The target is a cyclic-phosphate processing receiver domain-containing protein, shown here in whole or in part: MIMGYQLFLDDIRYPSKYYSTEMVLCRSYDEAVKYVEEHGIPEFISFDHDLGDTSDNEKTGYSFAKFLIDYMIDNGISTEFKYNIHSSNPVGADNIDSYLKAGFKYLRENM

The starting design is a 64-residue minibinder: MEELKRYILYSVLAASKNLMEAIGRLKRTLKEVLRRAKDKEEVYQMAASILDAIEEYFAEKARQ

Here is the predicted structure of the unmutated complex.
Amino acid sequence: MIMGYQLFLDDIRYPSKYYSTEMVLCRSYDEAVKYVEEHGIPEFISFDHDLGDTSDNEKTGYSFAKFLIDYMIDNGISTEFKYNIHSSNPVGADNIDSYLKAGFKYLRENM
Amino acid sequence: MEELKRYILYSVLAASKNLMEAIGRLKRTLKEVLRRAKDKEEVYQMAASILDAIEEYFAEKARQ
Repeated sequence: MIMGYQLFLDDIRYPSKYYSTEMVLCRSYDEAVKYVEEHGIPEFISFDHDLGDTSDNEKTGYSFAKFLIDYMIDNGISTEFKYNIHSSNPVGADNIDSYLKAGFKYLRENM
Repeated sequence: MEELKRYILYSVLAASKNLMEAIGRLKRTLKEVLRRAKDKEEVYQMAASILDAIEEYFAEKARQ
């Protein structure tokens, strides 16, 4: 039995715009964090960056990338997930990609 | 809901010079609509449709 899942993080869009597979849709940072805490690291994640959070401590897809790497370190998980970044924000997309690549390198070298 | 969709789309396009500006305006408008909505899923479906139209509009302009 396959127990993994695929996660789509976006405050407006639907996964069917980009993917034919069924995915877990999270509309916010908090929803995504809660889902990972309950179900573990997904096999695949498609990130948006700008999630419509207007709070003083704005959470973005970059915030979620940081959470994921921290979660993996804290739980001794070294298996890398696959990802795409579907954001229309090129700076945000580059930041997510760079952070994940560096995080995975850290995990490979230190776990 | 179709009349609201067209109103928001055209208002956003008229006020926006590029894709990022248009997306920002859409999201600010949607916060007001979501705050008052009884059926939030209907609003997300409308918003996704508007965003698709905005993206196509600027993609078409880039091809010209």

The site is built mostly from target loops: D11 to Y14, R27, D50 to G52, and S88 and N89. The target's strand residue D48 and helical residues K17, Y18 and P90 complete it. The binder faces this surface with its second and third helices.

All structures and binding effects here are computed estimates that only experiments could confirm. Each trial makes one swap in the incumbent, the best binder so far.

## Trial 1: D52E

What does D52E, in the third helix, do to the starting design? The modelled interaction gets weaker. Like the aspartate, the longer glutamate forms a salt bridge with target K17, and it also packs against that lysine. However, binder E55 loses its own bridge to the lysine, so the extra length may disturb a shared arrangement.

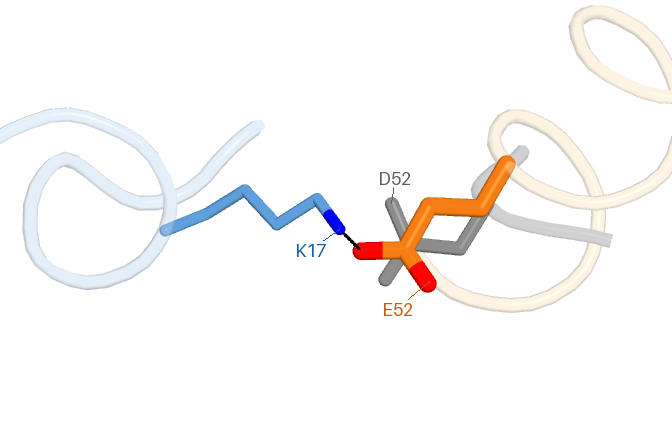
D52E beside target K17, with the old side chain gray, the new one orange and the target blue. These views use one predicted model apiece and draw its polar contacts as dashes; the text follows the consensus of the predictions, so the two can differ.

## Trial 2: A48I

How does A48I, one turn earlier, fare? Predicted affinity is much lower. The alanine rests against target Y14, whereas the isoleucine variant yields no reliable bound structure. A branched side chain probably needs more room than this spot offers.

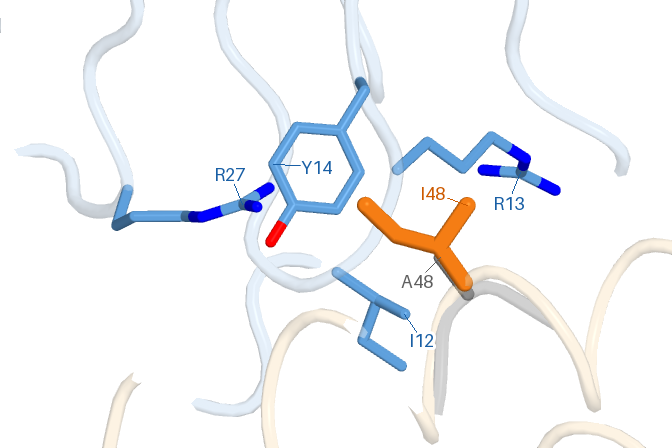
A48I laid onto the earlier design's pose, with target I12, R13, Y14 and R27.

## Trial 3: L51Y

What follows from L51Y, also in the third helix? The modelled interaction gets much stronger, and this design becomes the incumbent. Leucine only packed against target R13. Tyrosine lies against target I12 and R13 and hydrogen-bonds to target R13 and S88, suggesting that a ring with a polar tip suits this mixed surface.

Elsewhere, binder L26 gains contact with target I12, while binder K27 packs against target D11 and gains a salt bridge to target D48. Binder E55 gives up its bridge to target R13.

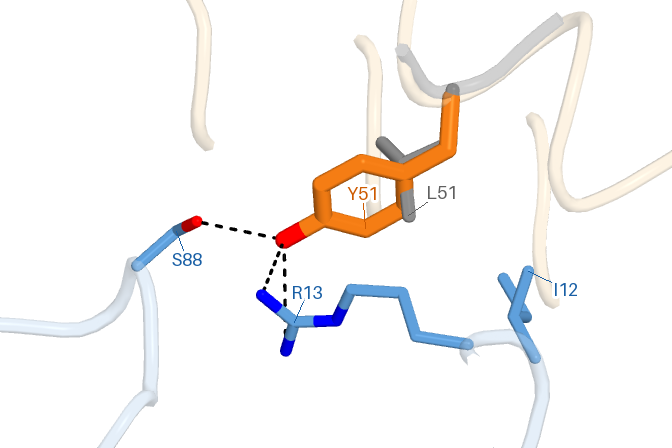
L51Y with target I12, R13 and S88.

## Trial 4: D52E

What does D52E do with the tyrosine in place? Predicted affinity falls sharply. The glutamate touches target K17 but lacks the aspartate's salt bridge. The second helix also loses links: binder L26 to target I12, binder K27 to target D48, and binder K31 to the backbone of target G52. The same charge on a longer arm seems to unsettle the wider fit.

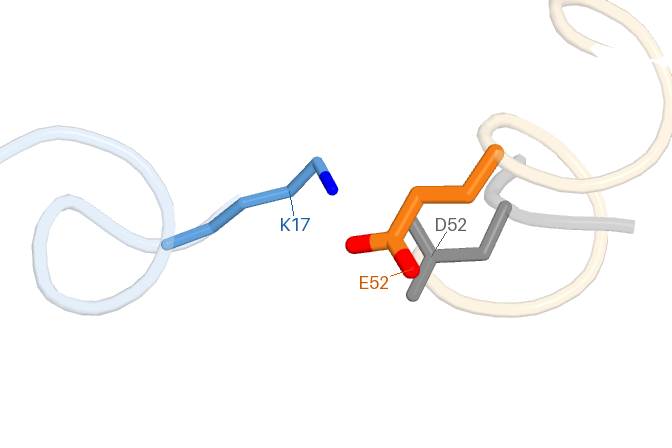
D52E with target K17.

## Trial 5: S49D

Does S49D, in the third helix, change anything? Yes, the modelled interaction gets weaker. Neither residue holds a steady contact with the target, so the contacts leave this unexplained. Aspartate is generally unfavorable in mid-helix, which may contribute.

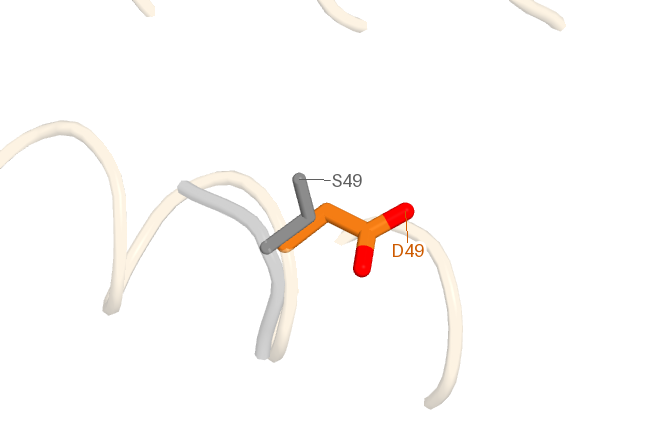
S49D, with no target residue close enough to draw.

## Trial 6: Q45Y

How does the third helix take Q45Y? Predicted affinity is far lower. The glutamine packs against target Y14, and a backbone hydrogen bond joins the two residues. Tyrosine keeps the packing but loses the bond, perhaps because its bulk shifts the helix against the target loop.

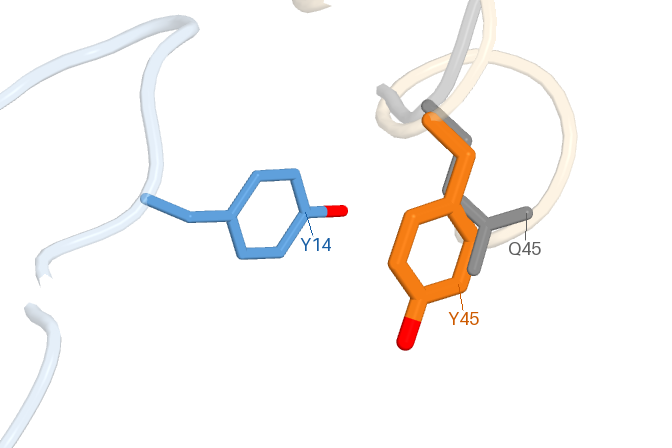
Q45Y with target Y14.

## Trial 7: E41I

What comes of E41I, near the start of that helix? The modelled interaction weakens greatly. The glutamate packs against target Y14 and hydrogen-bonds to it, while isoleucine only grazes it. The backbone hydrogen bond between binder Q45 and that tyrosine goes too, so the glutamate may help align this end of the helix.

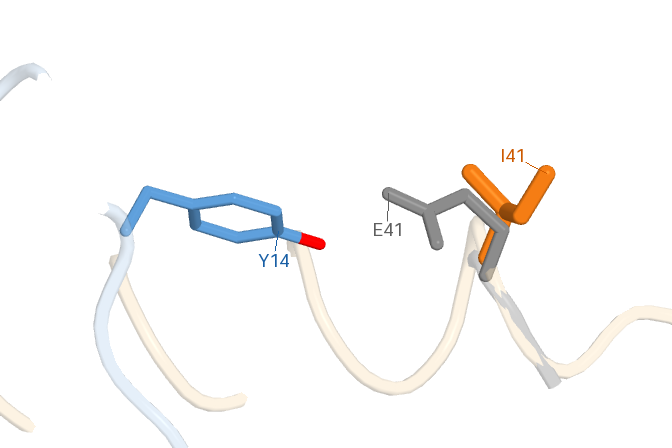
E41I with target Y14.

## Trial 8: K31R

What is the effect of K31R, in the second helix? Predicted affinity is about the same, and the incumbent stays. Lysine lies against target G52 and hydrogen-bonds to its backbone, whereas arginine rests on target T54. Either long, positive side chain seems acceptable here.

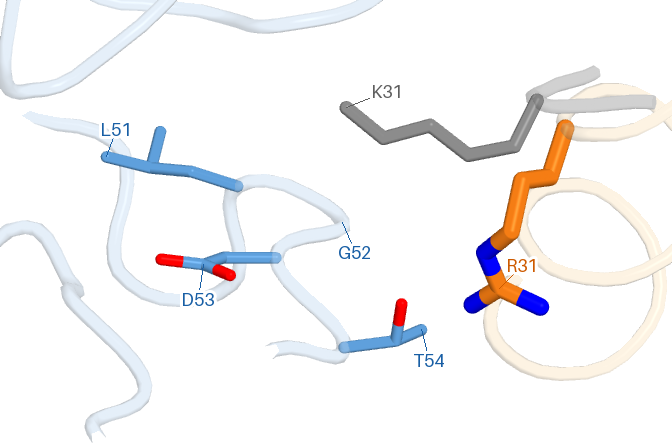
K31R with target L51, G52, D53 and T54.

## Trial 9: L26R

And L26R, earlier in the same helix? It leaves the modelled interaction far weaker. Leucine makes a nonpolar contact with target I12, and with arginine the complex cannot be modelled with confidence. A charge is probably costly to bury against that greasy side chain.

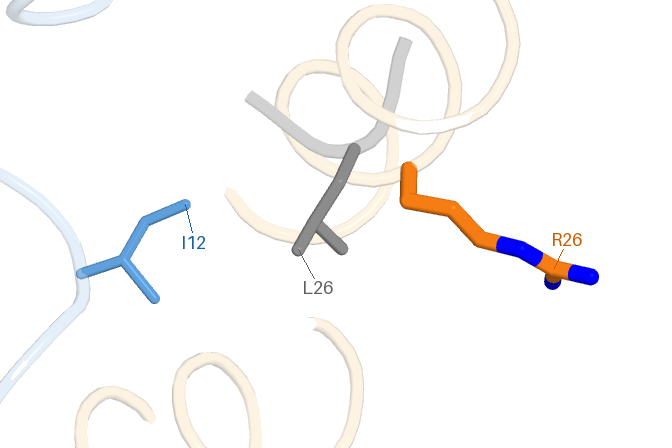
L26R laid onto the earlier design's pose, with target I12.

## Trial 10: A48K

Where does A48K take the design? To a much lower predicted affinity. Alanine sits against target Y14, but lysine gives no dependable binding arrangement. Flexible lysine fails as branched isoleucine did, which points to size as the shared problem.

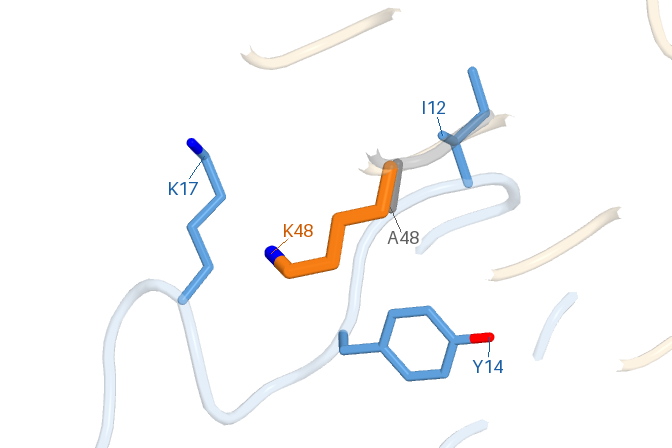
A48K laid onto the earlier design's pose, with target I12, Y14 and K17.

## Trial 11: A48S

What about A48S? The modelled interaction is essentially unchanged, so alanine stays. Serine packs against target Y14 just as alanine does. Taken together, the swaps here suggest that a little polarity is tolerated as long as the side chain is small.

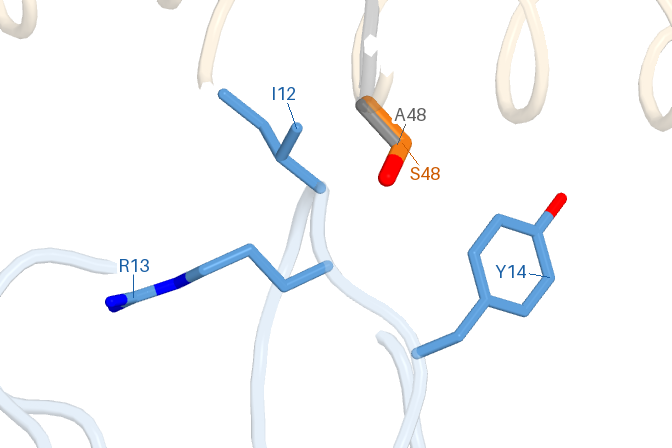
A48S with target I12, R13 and Y14.

## Trial 12: E41Q

How does E41Q compare with the incumbent? Predicted affinity is lower, though the drop is smaller than with isoleucine. Glutamine barely reaches target Y14, losing the glutamate's hydrogen bond, and binder Q45 again loses its backbone bond to that residue. Since the shapes are so similar, the carboxylate, a stronger hydrogen-bond acceptor, probably matters.

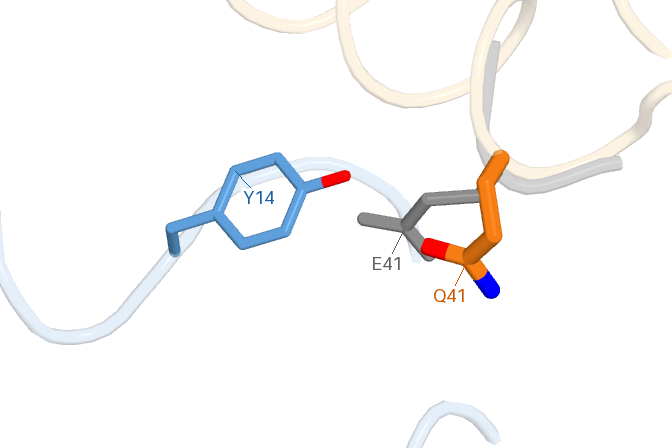
E41Q with target Y14.

## Trial 13: E41L

What happens with E41L? The modelled interaction gets much weaker. Leucine cannot reproduce the glutamate's hydrogen bond to target Y14, and no trustworthy complex emerges. Both nonpolar replacements fare worse than glutamine, consistent with a need for a polar, preferably acidic, group.

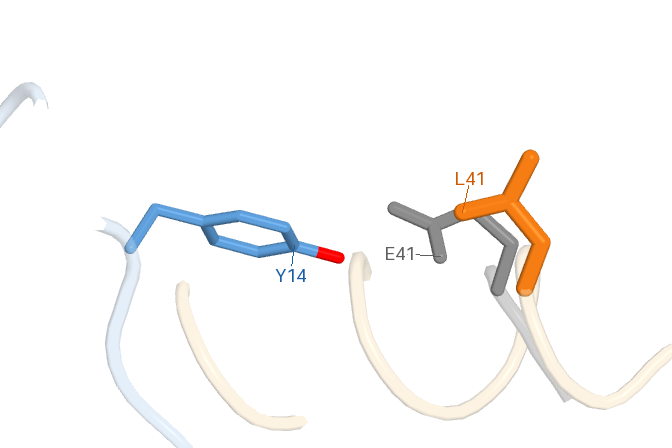
E41L laid onto the earlier design's pose, with target Y14.

## Trial 14: A47F

What does A47F, in the third helix, bring? Predicted affinity is higher, and this design is the new incumbent. The contacts do not explain the gain: phenylalanine, like alanine, only brushes target I12, and binder K31 loses its hydrogen bond to the backbone of target G52. The ring might improve packing within the binder, but that is conjecture.

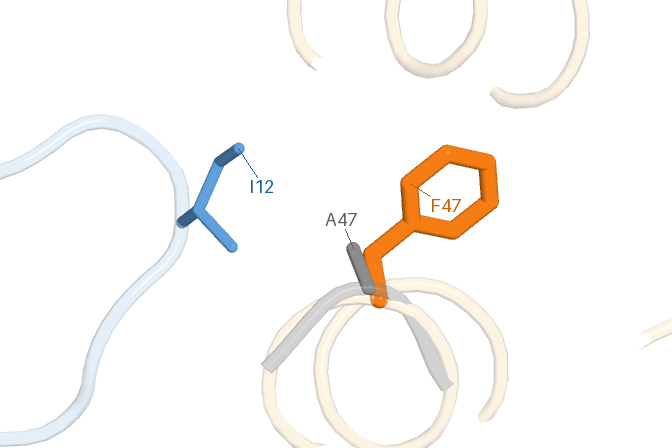
A47F with target I12.

## Trial 15: Y51L

How does Y51L, restoring the original residue, play out? The modelled interaction becomes far weaker. Leucine has neither the ring that lay against target I12 and R13 nor the hydroxyl for hydrogen bonding near target R13 and S88, and its bound structure is too uncertain to interpret. Binder F47 apparently cannot compensate for the tyrosine.

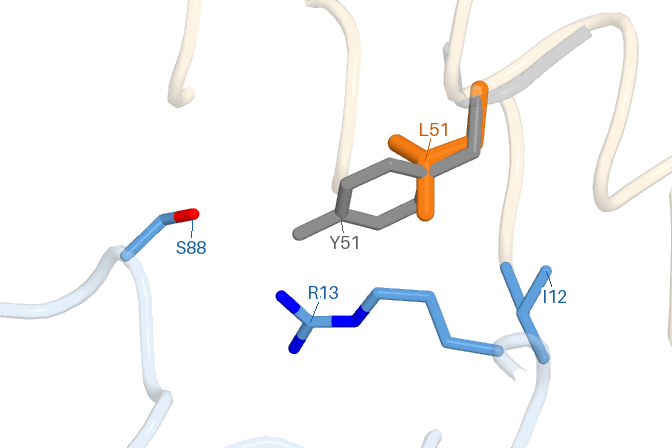
Y51L laid onto the earlier design's pose, with target I12, R13 and S88.

## Trial 16: K27R

Does K27R, in the second helix, make a difference? Predicted affinity hardly moves, and lysine stays. Arginine keeps the salt bridges to target D11 and D48, the hydrogen bond to target D50's backbone, and the packing on target D11, I12 and D50. It also nears the like charge of target R13, and binder L26 loses touch with target I12. Either positive residue seems to serve this acidic patch.

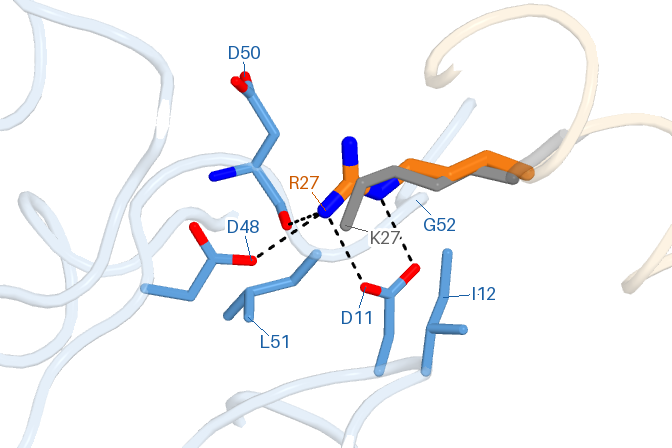
K27R with target D11, I12, D48 and D50.

## Trial 17: M20T

What results from M20T, in the same helix? The modelled interaction holds about level, and the swap is not kept. Methionine leans on target N89, while the shorter threonine makes no lasting contact. That packing therefore appears to contribute little.

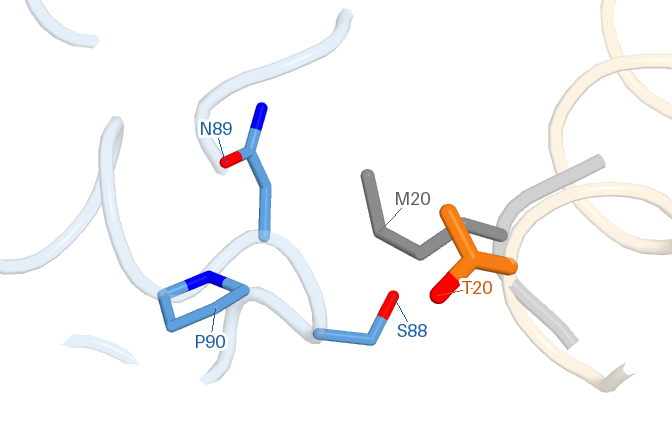
M20T with target S88, N89 and P90.

## Trial 18: D52P

How does the design respond to D52P? Predicted affinity drops steeply. Proline scarcely touches target K17, and the aspartate's salt bridge to that lysine is lost along with binder E55's. Proline also tends to distort helices, so lost charge and altered shape may both contribute.

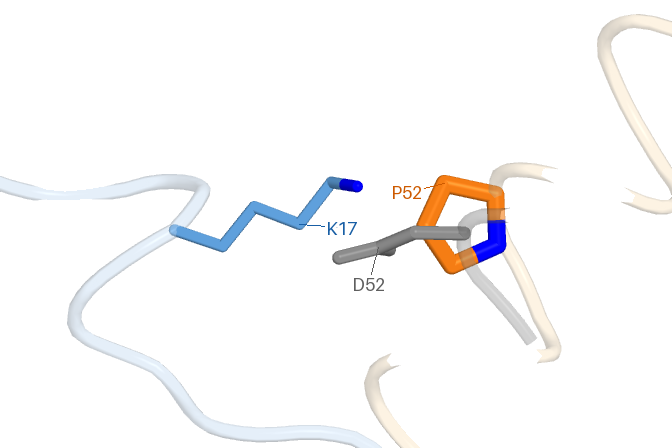
D52P with target K17.

## What this target wants

The best design carries A47F+L51Y, and its predicted affinity is much higher than the starting design's: MEELKRYILYSVLAASKNLMEAIGRLKRTLKEVLRRAKDKEEVYQMFASIYDAIEEYFAEKARQ

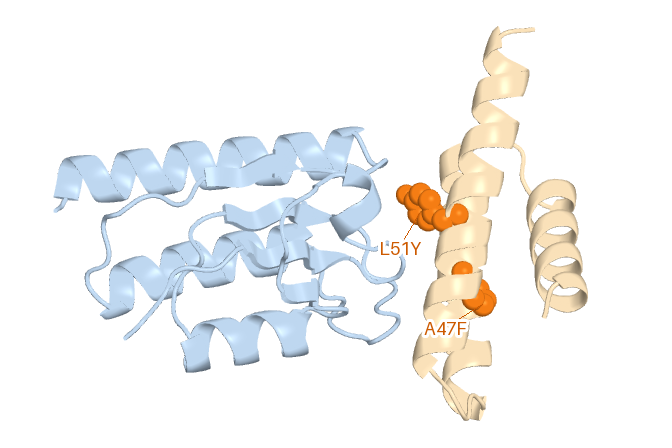
The whole final complex, target pale blue and binder pale orange, with side chains that differ from the start as orange spheres.

The predictions favor tyrosine at binder position 51, packing on target I12 and R13 and hydrogen-bonding to target R13 and S88. They also favor nonpolar contact with target I12, supplied by binder L26 and L30, though the latter was never varied. Lysine or arginine at binder position 27 suits target D11, D48 and D50.

Around target Y14, the preferred binder residues are glutamate at 41, glutamine at 45, and a small alanine or serine at 48. Target K17 is best met by binder D52, with binder E55 alongside. Phenylalanine is favored at binder position 47 for unclear reasons, while positions 20 and 31 tolerate the swaps tried.

In the binder, the predictions argue against bulk at 48, loss of the acid at 41, arginine at 26, tyrosine at 45, aspartate at 49, leucine at 51, and glutamate or proline at 52.